The target is a SecDF P1 head subdomain domain-containing protein from Azorhizobium oxalatiphilum, or possibly one domain of it. Its binding site consists mainly of β-strands and their adjoining loops.

Target sequence: MILPGLLCALTLMTAPARADTVSLAAAKAVALKDPYSGRPAVTVQLTAESRHDLAALTQAHVGGQVEVRVRGRVLVTLAVRDPITSGTFSVAGLSPEEAETLAAELGAGALIEVKTLPPGH

Starting minibinder, 89 residues: EREVYMLVGSPKEQAVRFEILREARERRLSEEEIIRELARRLGVDVEVVRREYRRARAEALRTGVREVVVAFRRPDGSEVVWLFVFPEQ

Folding the sequences together gives this model.
């Protein structure tokens, strides 16, 4: 048996965990005020295809973690204990500038990338 | 000190989360009171909510990832997807 932290990826050689990425299209993205924080949030409704793609990715990676990114910026990191089957979500806690920028980017067709995290460092 | 976080679910389900968070802050609800109110508003057995909360908190502590996605199953077989957001530390 070959040794230690590298082996986490290689010991699973029958089905090595691959980093997967899906690109999700927003059918609608709207900036609104988060009533809890008083700060802006962006609500996203995914296309039907993107809702399916997100559900499939998260189903395949239950027990793992994903990053949600737009234009190369990481918005959140989530631990997935169950698949995300919702076609609607909000990104909250944004500054006014961040929310305005995000809503504009998504409205112009920027994709939401969801990327699985590699094991370890 | 800004926390960016995600909420999932229909607008109605997201509104439930906002209401619970607001009440918890304003009324200084205990952890158990929050669990009971969440269970009541989502129509989920309180023992299911308590169990999934404890599992999600343990996951967050173990990994350092603050947001944990879970699904609650209602008695009618429907599910609601929920994000627990835990403070840093």
């Amino acid at each position: 048996m070959i040794l230690p932290g590298l082996l986490c990826a290689l010991t699973l050689m029958t089905a090595p965990a691959r980093a997967d990425t899906v690109s999700l299209a927003a059918a609608k993205a709207v900036a609104l005020k988060d009533p809890y924080s008083g700060r802006p949030a962006v609500t996203v409704q995914l296309t039907a295809e993107s809702r399916h793609d997100l559900a499939a990715l998260t189903q395949a990676h239950v027990g793992g973690q994903v990053e949600v990114r737009v234009r190369g910026r990481v918005l959140v990191t989530l631990a997935v204990r169950d698949p995300i089957t919702s076609g609607t979500f909000s990104v909250a806690g944004l500054s006014p500038e961040e929310a305005e920028t995000l809503a504009a980017e998504l409205g112009a067709g920027a994709l939401i990338e969801v990327k699985t995290l590699p094991p370890g460092h | 000190e800004r926390e960016v976080y995600m909420l999932v679910g229909s607008p109605k389900e997201q509104a439930v989360r906002f209401e619970i968070l607001r009440e918890a802050r304003e009324r200084r609800l205990s952890e158990e009171e929050i669990i009971r109110e969440l269970a009541r508003r989502l129509g989920v057995d309180v023992e299911v909510v308590r169990r999934e909360y404890r599992r999600a908190r343990a996951e967050a502590l173990r990994t350092g990832v603050r947001e944990v996605v879970v699904a609650f199953r209602r008695p009618d077989g429907s599910e609601v997807v929920w994000l627990f957001v835990f403070p840093e530390q």

All structures here are computational models, and every effect on binding is predicted from them rather than measured.

The first mutant, V65T, ranks worse than the starting design. Val65, in a binder loop, rests against target Gln65, Thr77, Leu78 and Ala79, whereas the threonine version cannot be placed reliably on the target. The two side chains are similar in size, so the hydroxyl probably suits this partly nonpolar patch poorly.

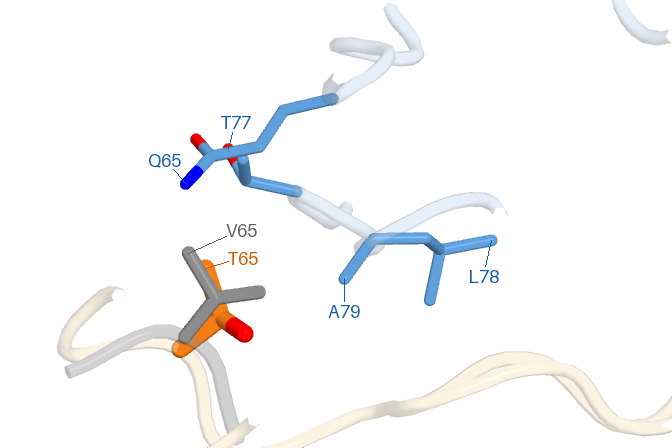
V65T, with the old side chain in gray, the new one in orange, and target Gln65, Thr77, Leu78 and Ala79 in blue. Dashes in these pictures mark polar contacts in a single prediction; the description keeps to bonds found in a majority of the models.

V4I is predicted to strengthen binding greatly and becomes the best design so far. Both side chains at this loop position touch target Leu94. Isoleucine's extra carbon may cover that hydrophobic surface more fully.

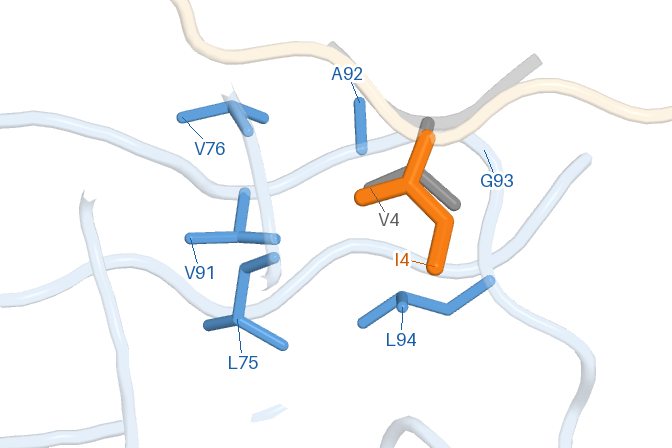
V4I beside target Leu75, Val76, Val91 and Leu94.

E67Q, in the binder's second strand, ranks better and is kept. Like glutamate, glutamine lies against target Leu78 and forms a backbone hydrogen bond with Ala79. Removing a charge beside the leucine may help, as may new packing between binder Glu59 and target Arg81.

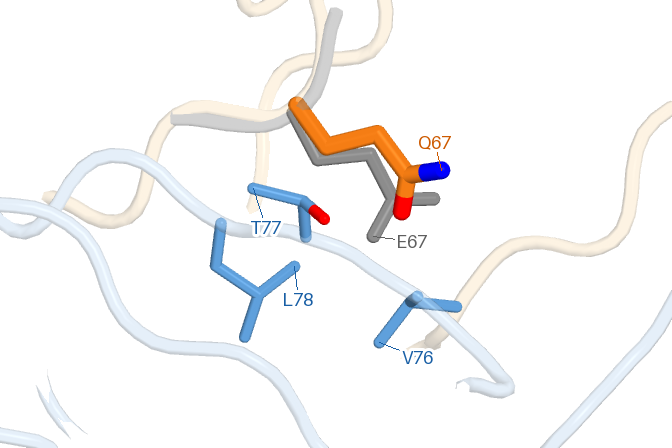
E67Q beside target Val76, Thr77 and Leu78.

M6K is expected to be a far weaker binder and is dropped. Met6 reaches from the first strand to target Val68, Val76, Leu78 and Phe89, while lysine yields no dependable model of the complex. Burying a charge among these nonpolar residues is the likely cost.

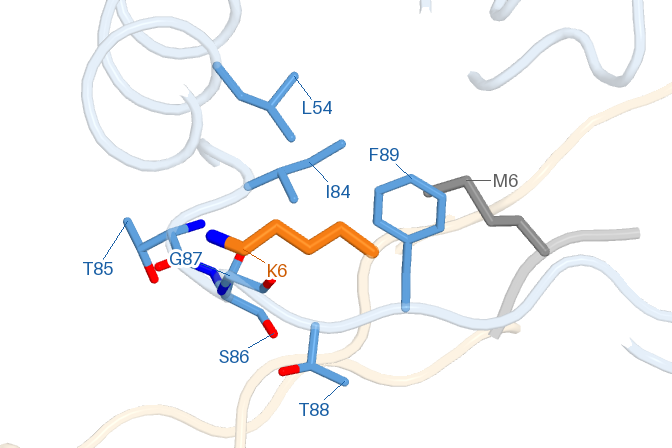
M6K laid onto the earlier design's pose, with target Leu54, Ile84, Thr88 and Phe89.

L7Y outperforms the best design so far in silico and is carried forward. This first-strand position keeps its backbone hydrogen bond to target Ser90, and tyrosine adds contact with Ala92. The ring plausibly reinforces the strand pairing. Elsewhere, binder Arg2 no longer sits near the like charge of target Arg39, and binder Tyr5 loses contact with target Gly93.

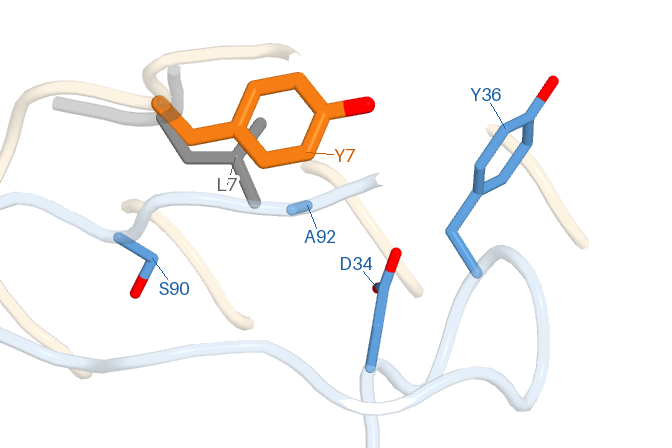
L7Y with target Asp34, Tyr36, Ser90 and Ala92.

V8F, next along the strand, ranks better and is retained. Valine only grazes the target, whereas phenylalanine meets its Leu78, Ile84, Ser86 and Phe89, apparently filling unused hydrophobic space. Other contacts shift too: binder Val81 now reaches target Ser86, and binder Met6 gives up target Leu78.

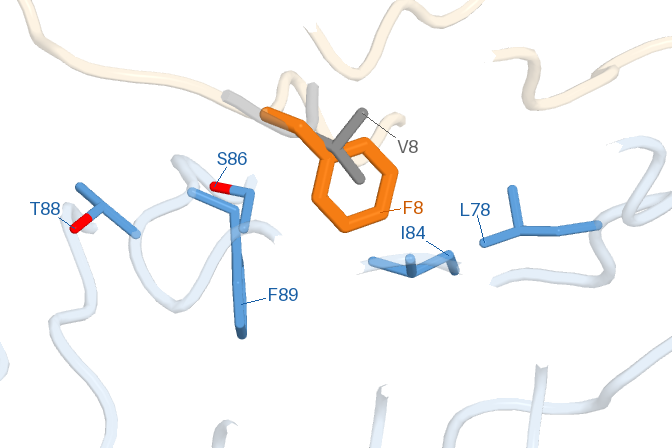
V8F among target Leu78, Ile84, Ser86 and Phe89.

E88P leaves the ranking about the same and is not adopted. Neither residue at this loop position near the binder's C-terminus makes lasting contact with the target.

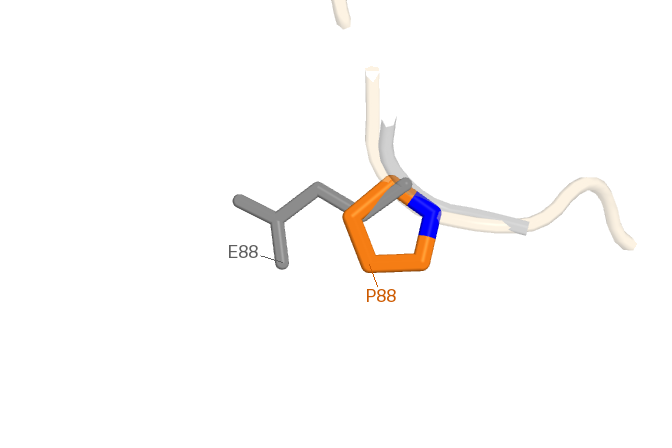
E88P, with no target residue close enough to draw.

D45S has little predicted effect on binding and is also left out. This loop residue does not engage the target consistently as either aspartate or serine, so its charge probably matters little.

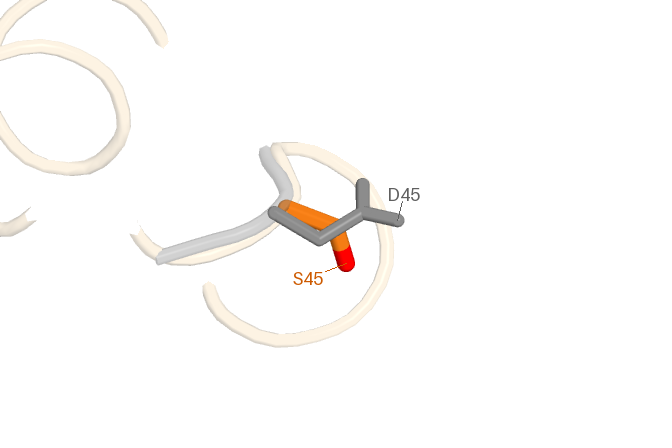
D45S, with no target residue within drawing range.

Q67V ranks far worse, so glutamine stays. Valine preserves the backbone bond to target Ala79 and touches Leu78, while binder Phe18 loses target Ser37. These contacts do not explain so large a drop, though the position may prefer a side chain that is long and flexible as well as neutral.

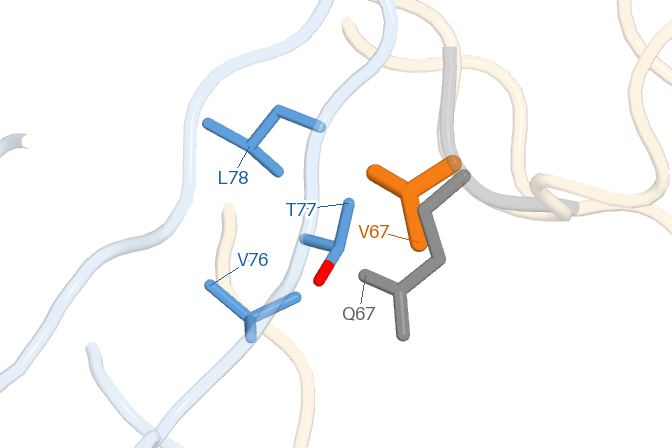
Q67V beside target Val76, Thr77 and Leu78.

V81E, in the third strand, is predicted to weaken binding sharply and is discarded. Valine touches target Ser86; glutamate adds contact with Ile84 and hydrogen bonds to the backbone of Thr85 and Ser86. Those bonds may fail to repay the cost of stripping water from a carboxylate.

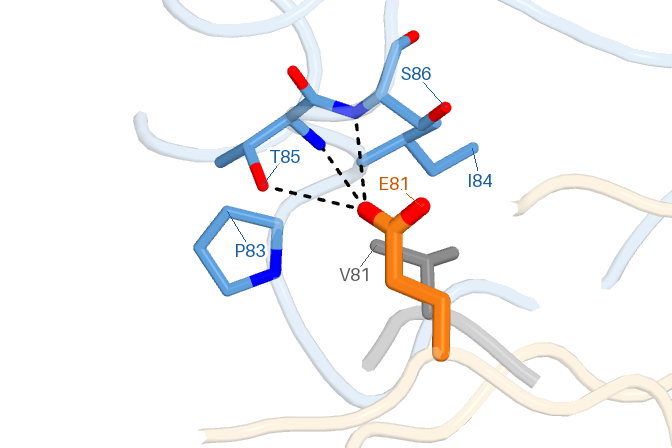
V81E facing target Pro83, Ile84, Thr85 and Ser86.

I4N underperforms in silico, and isoleucine remains. Binder Ile4 by now lies against both Leu75 and Leu94 of the target, and asparagine trades this packing for a hydrogen bond to the Leu75 backbone. Together with V4I, this suggests that nonpolar bulk is what counts here.

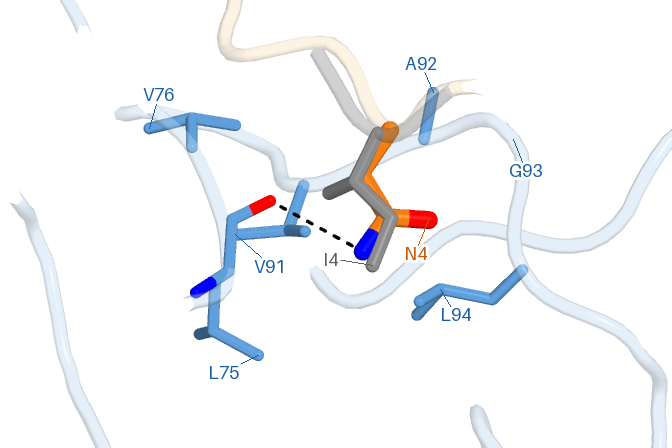
I4N beside target Leu75, Val76, Val91 and Leu94.

R55V ranks about level with the best design so far and is not kept. In the binder's third helix, the swap replaces a positive charge near target Arg81 with a nonpolar contact to it. Any repulsion may already be softened by water or by the salt bridge that binder Glu59 makes to that arginine.

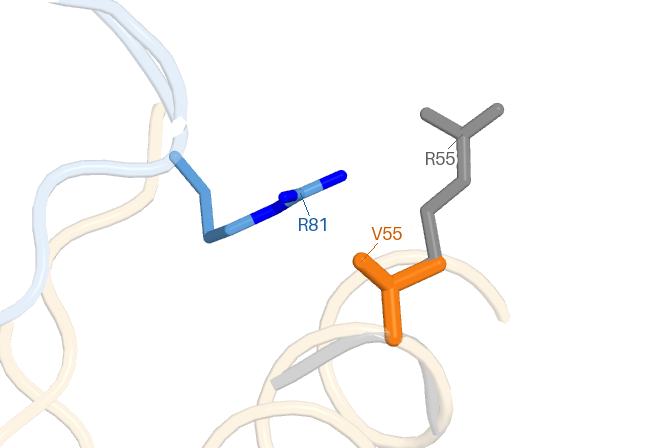
R55V next to target Arg81.

M6L is expected to bind about equally well, and methionine stays. Leucine keeps the contacts with target Val68, Val76 and Phe89 and adds Val91. Set against M6K, this implies a need for hydrophobicity, with some freedom of shape.

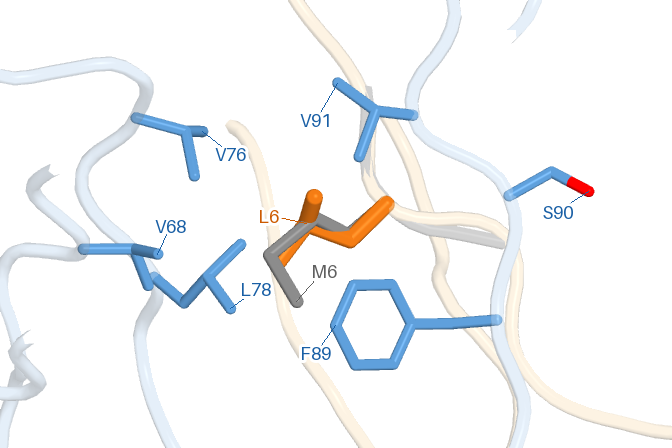
M6L among target Val68, Val76, Phe89 and Val91.

R2H makes no appreciable difference to the ranking and is set aside. Arg2, in the binder's N-terminal loop, touches target Gly93 and forms a salt bridge with Glu98. Histidine instead hydrogen-bonds to that glutamate, which appears to be an adequate substitute.

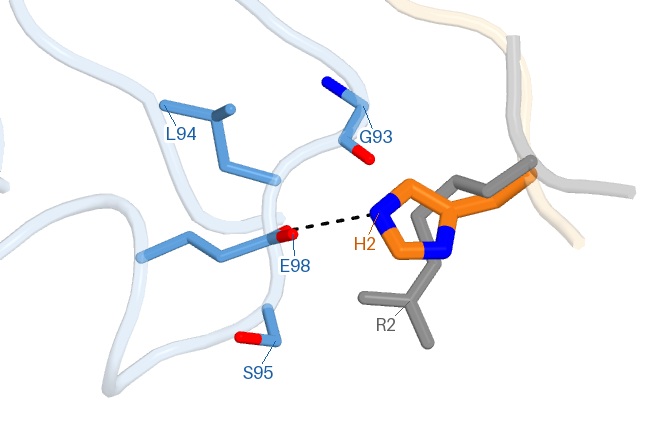
R2H near target Gly93, Leu94, Ser95 and Glu98.

With E19R, predicted binding is essentially unchanged, so glutamate is retained. Glu19 in the binder's first helix leans on target Tyr36, which arginine scarcely reaches. That contact seems dispensable.

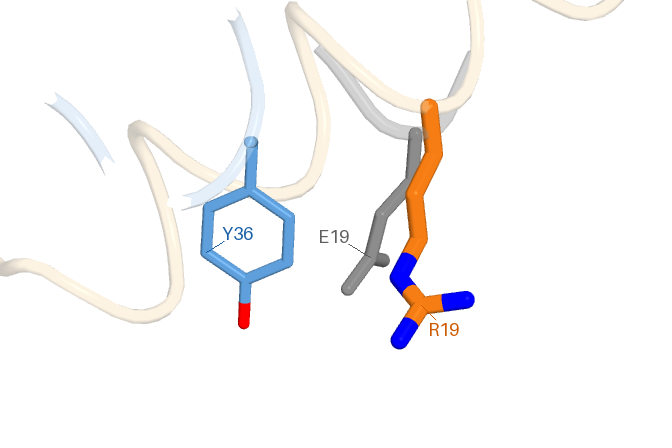
E19R next to target Tyr36.

L83M ranks worse and is not carried forward. Leu83 in the third strand only brushes target Leu78, while methionine settles against it. The added contact does not explain the loss; the more flexible side chain may fit the binder's own fold less well.

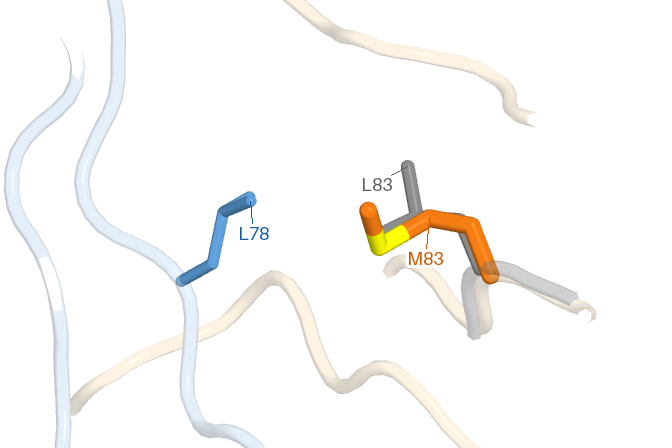
L83M next to target Leu78.

The best design overall is V4I+L7Y+V8F+E67Q, which ranks far better than the start and has a confidently modelled interface.

Final sequence: EREIYMYFGSPKEQAVRFEILREARERRLSEEEIIRELARRLGVDVEVVRREYRRARAEALRTGVRQVVVAFRRPDGSEVVWLFVFPEQ

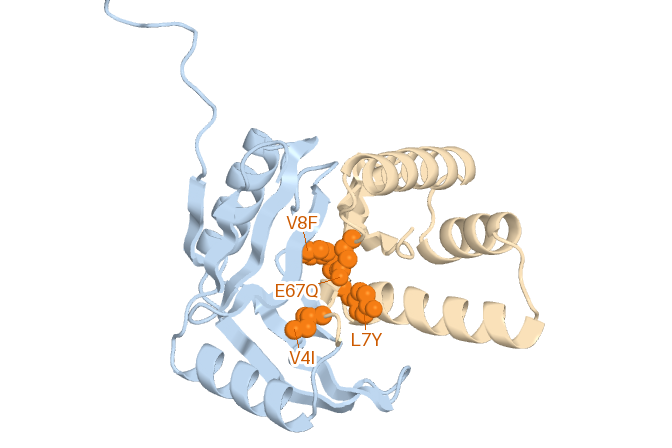
The final complex, with the target in pale blue, the binder in pale orange, and side chains that differ from the start as orange spheres.

The predictions favor a binder that pairs its backbone with two stretches of this target. Binder Tyr5, Tyr7 and Gly9 bond to target Ala92, Ser90 and Thr88, while binder Gln67, Val69 and Ala71 bond to target Ala79, Arg81 and Asp82. On that framework, the preferred binder side chains are isoleucine at 4, methionine or leucine at 6, aromatic rings at 7 and 8, neutral glutamine at 67, valine at 65 and 81, and leucine at 83.

The models disfavor the charged swaps at binder positions 6 and 81 and the polar ones at 4 and 65, even where new hydrogen bonds form. Extra packing is no guarantee either, since valine at 67 and methionine at 83 both rank worse. The swaps tried at 2, 19, 45, 55 and 88 make little predicted difference.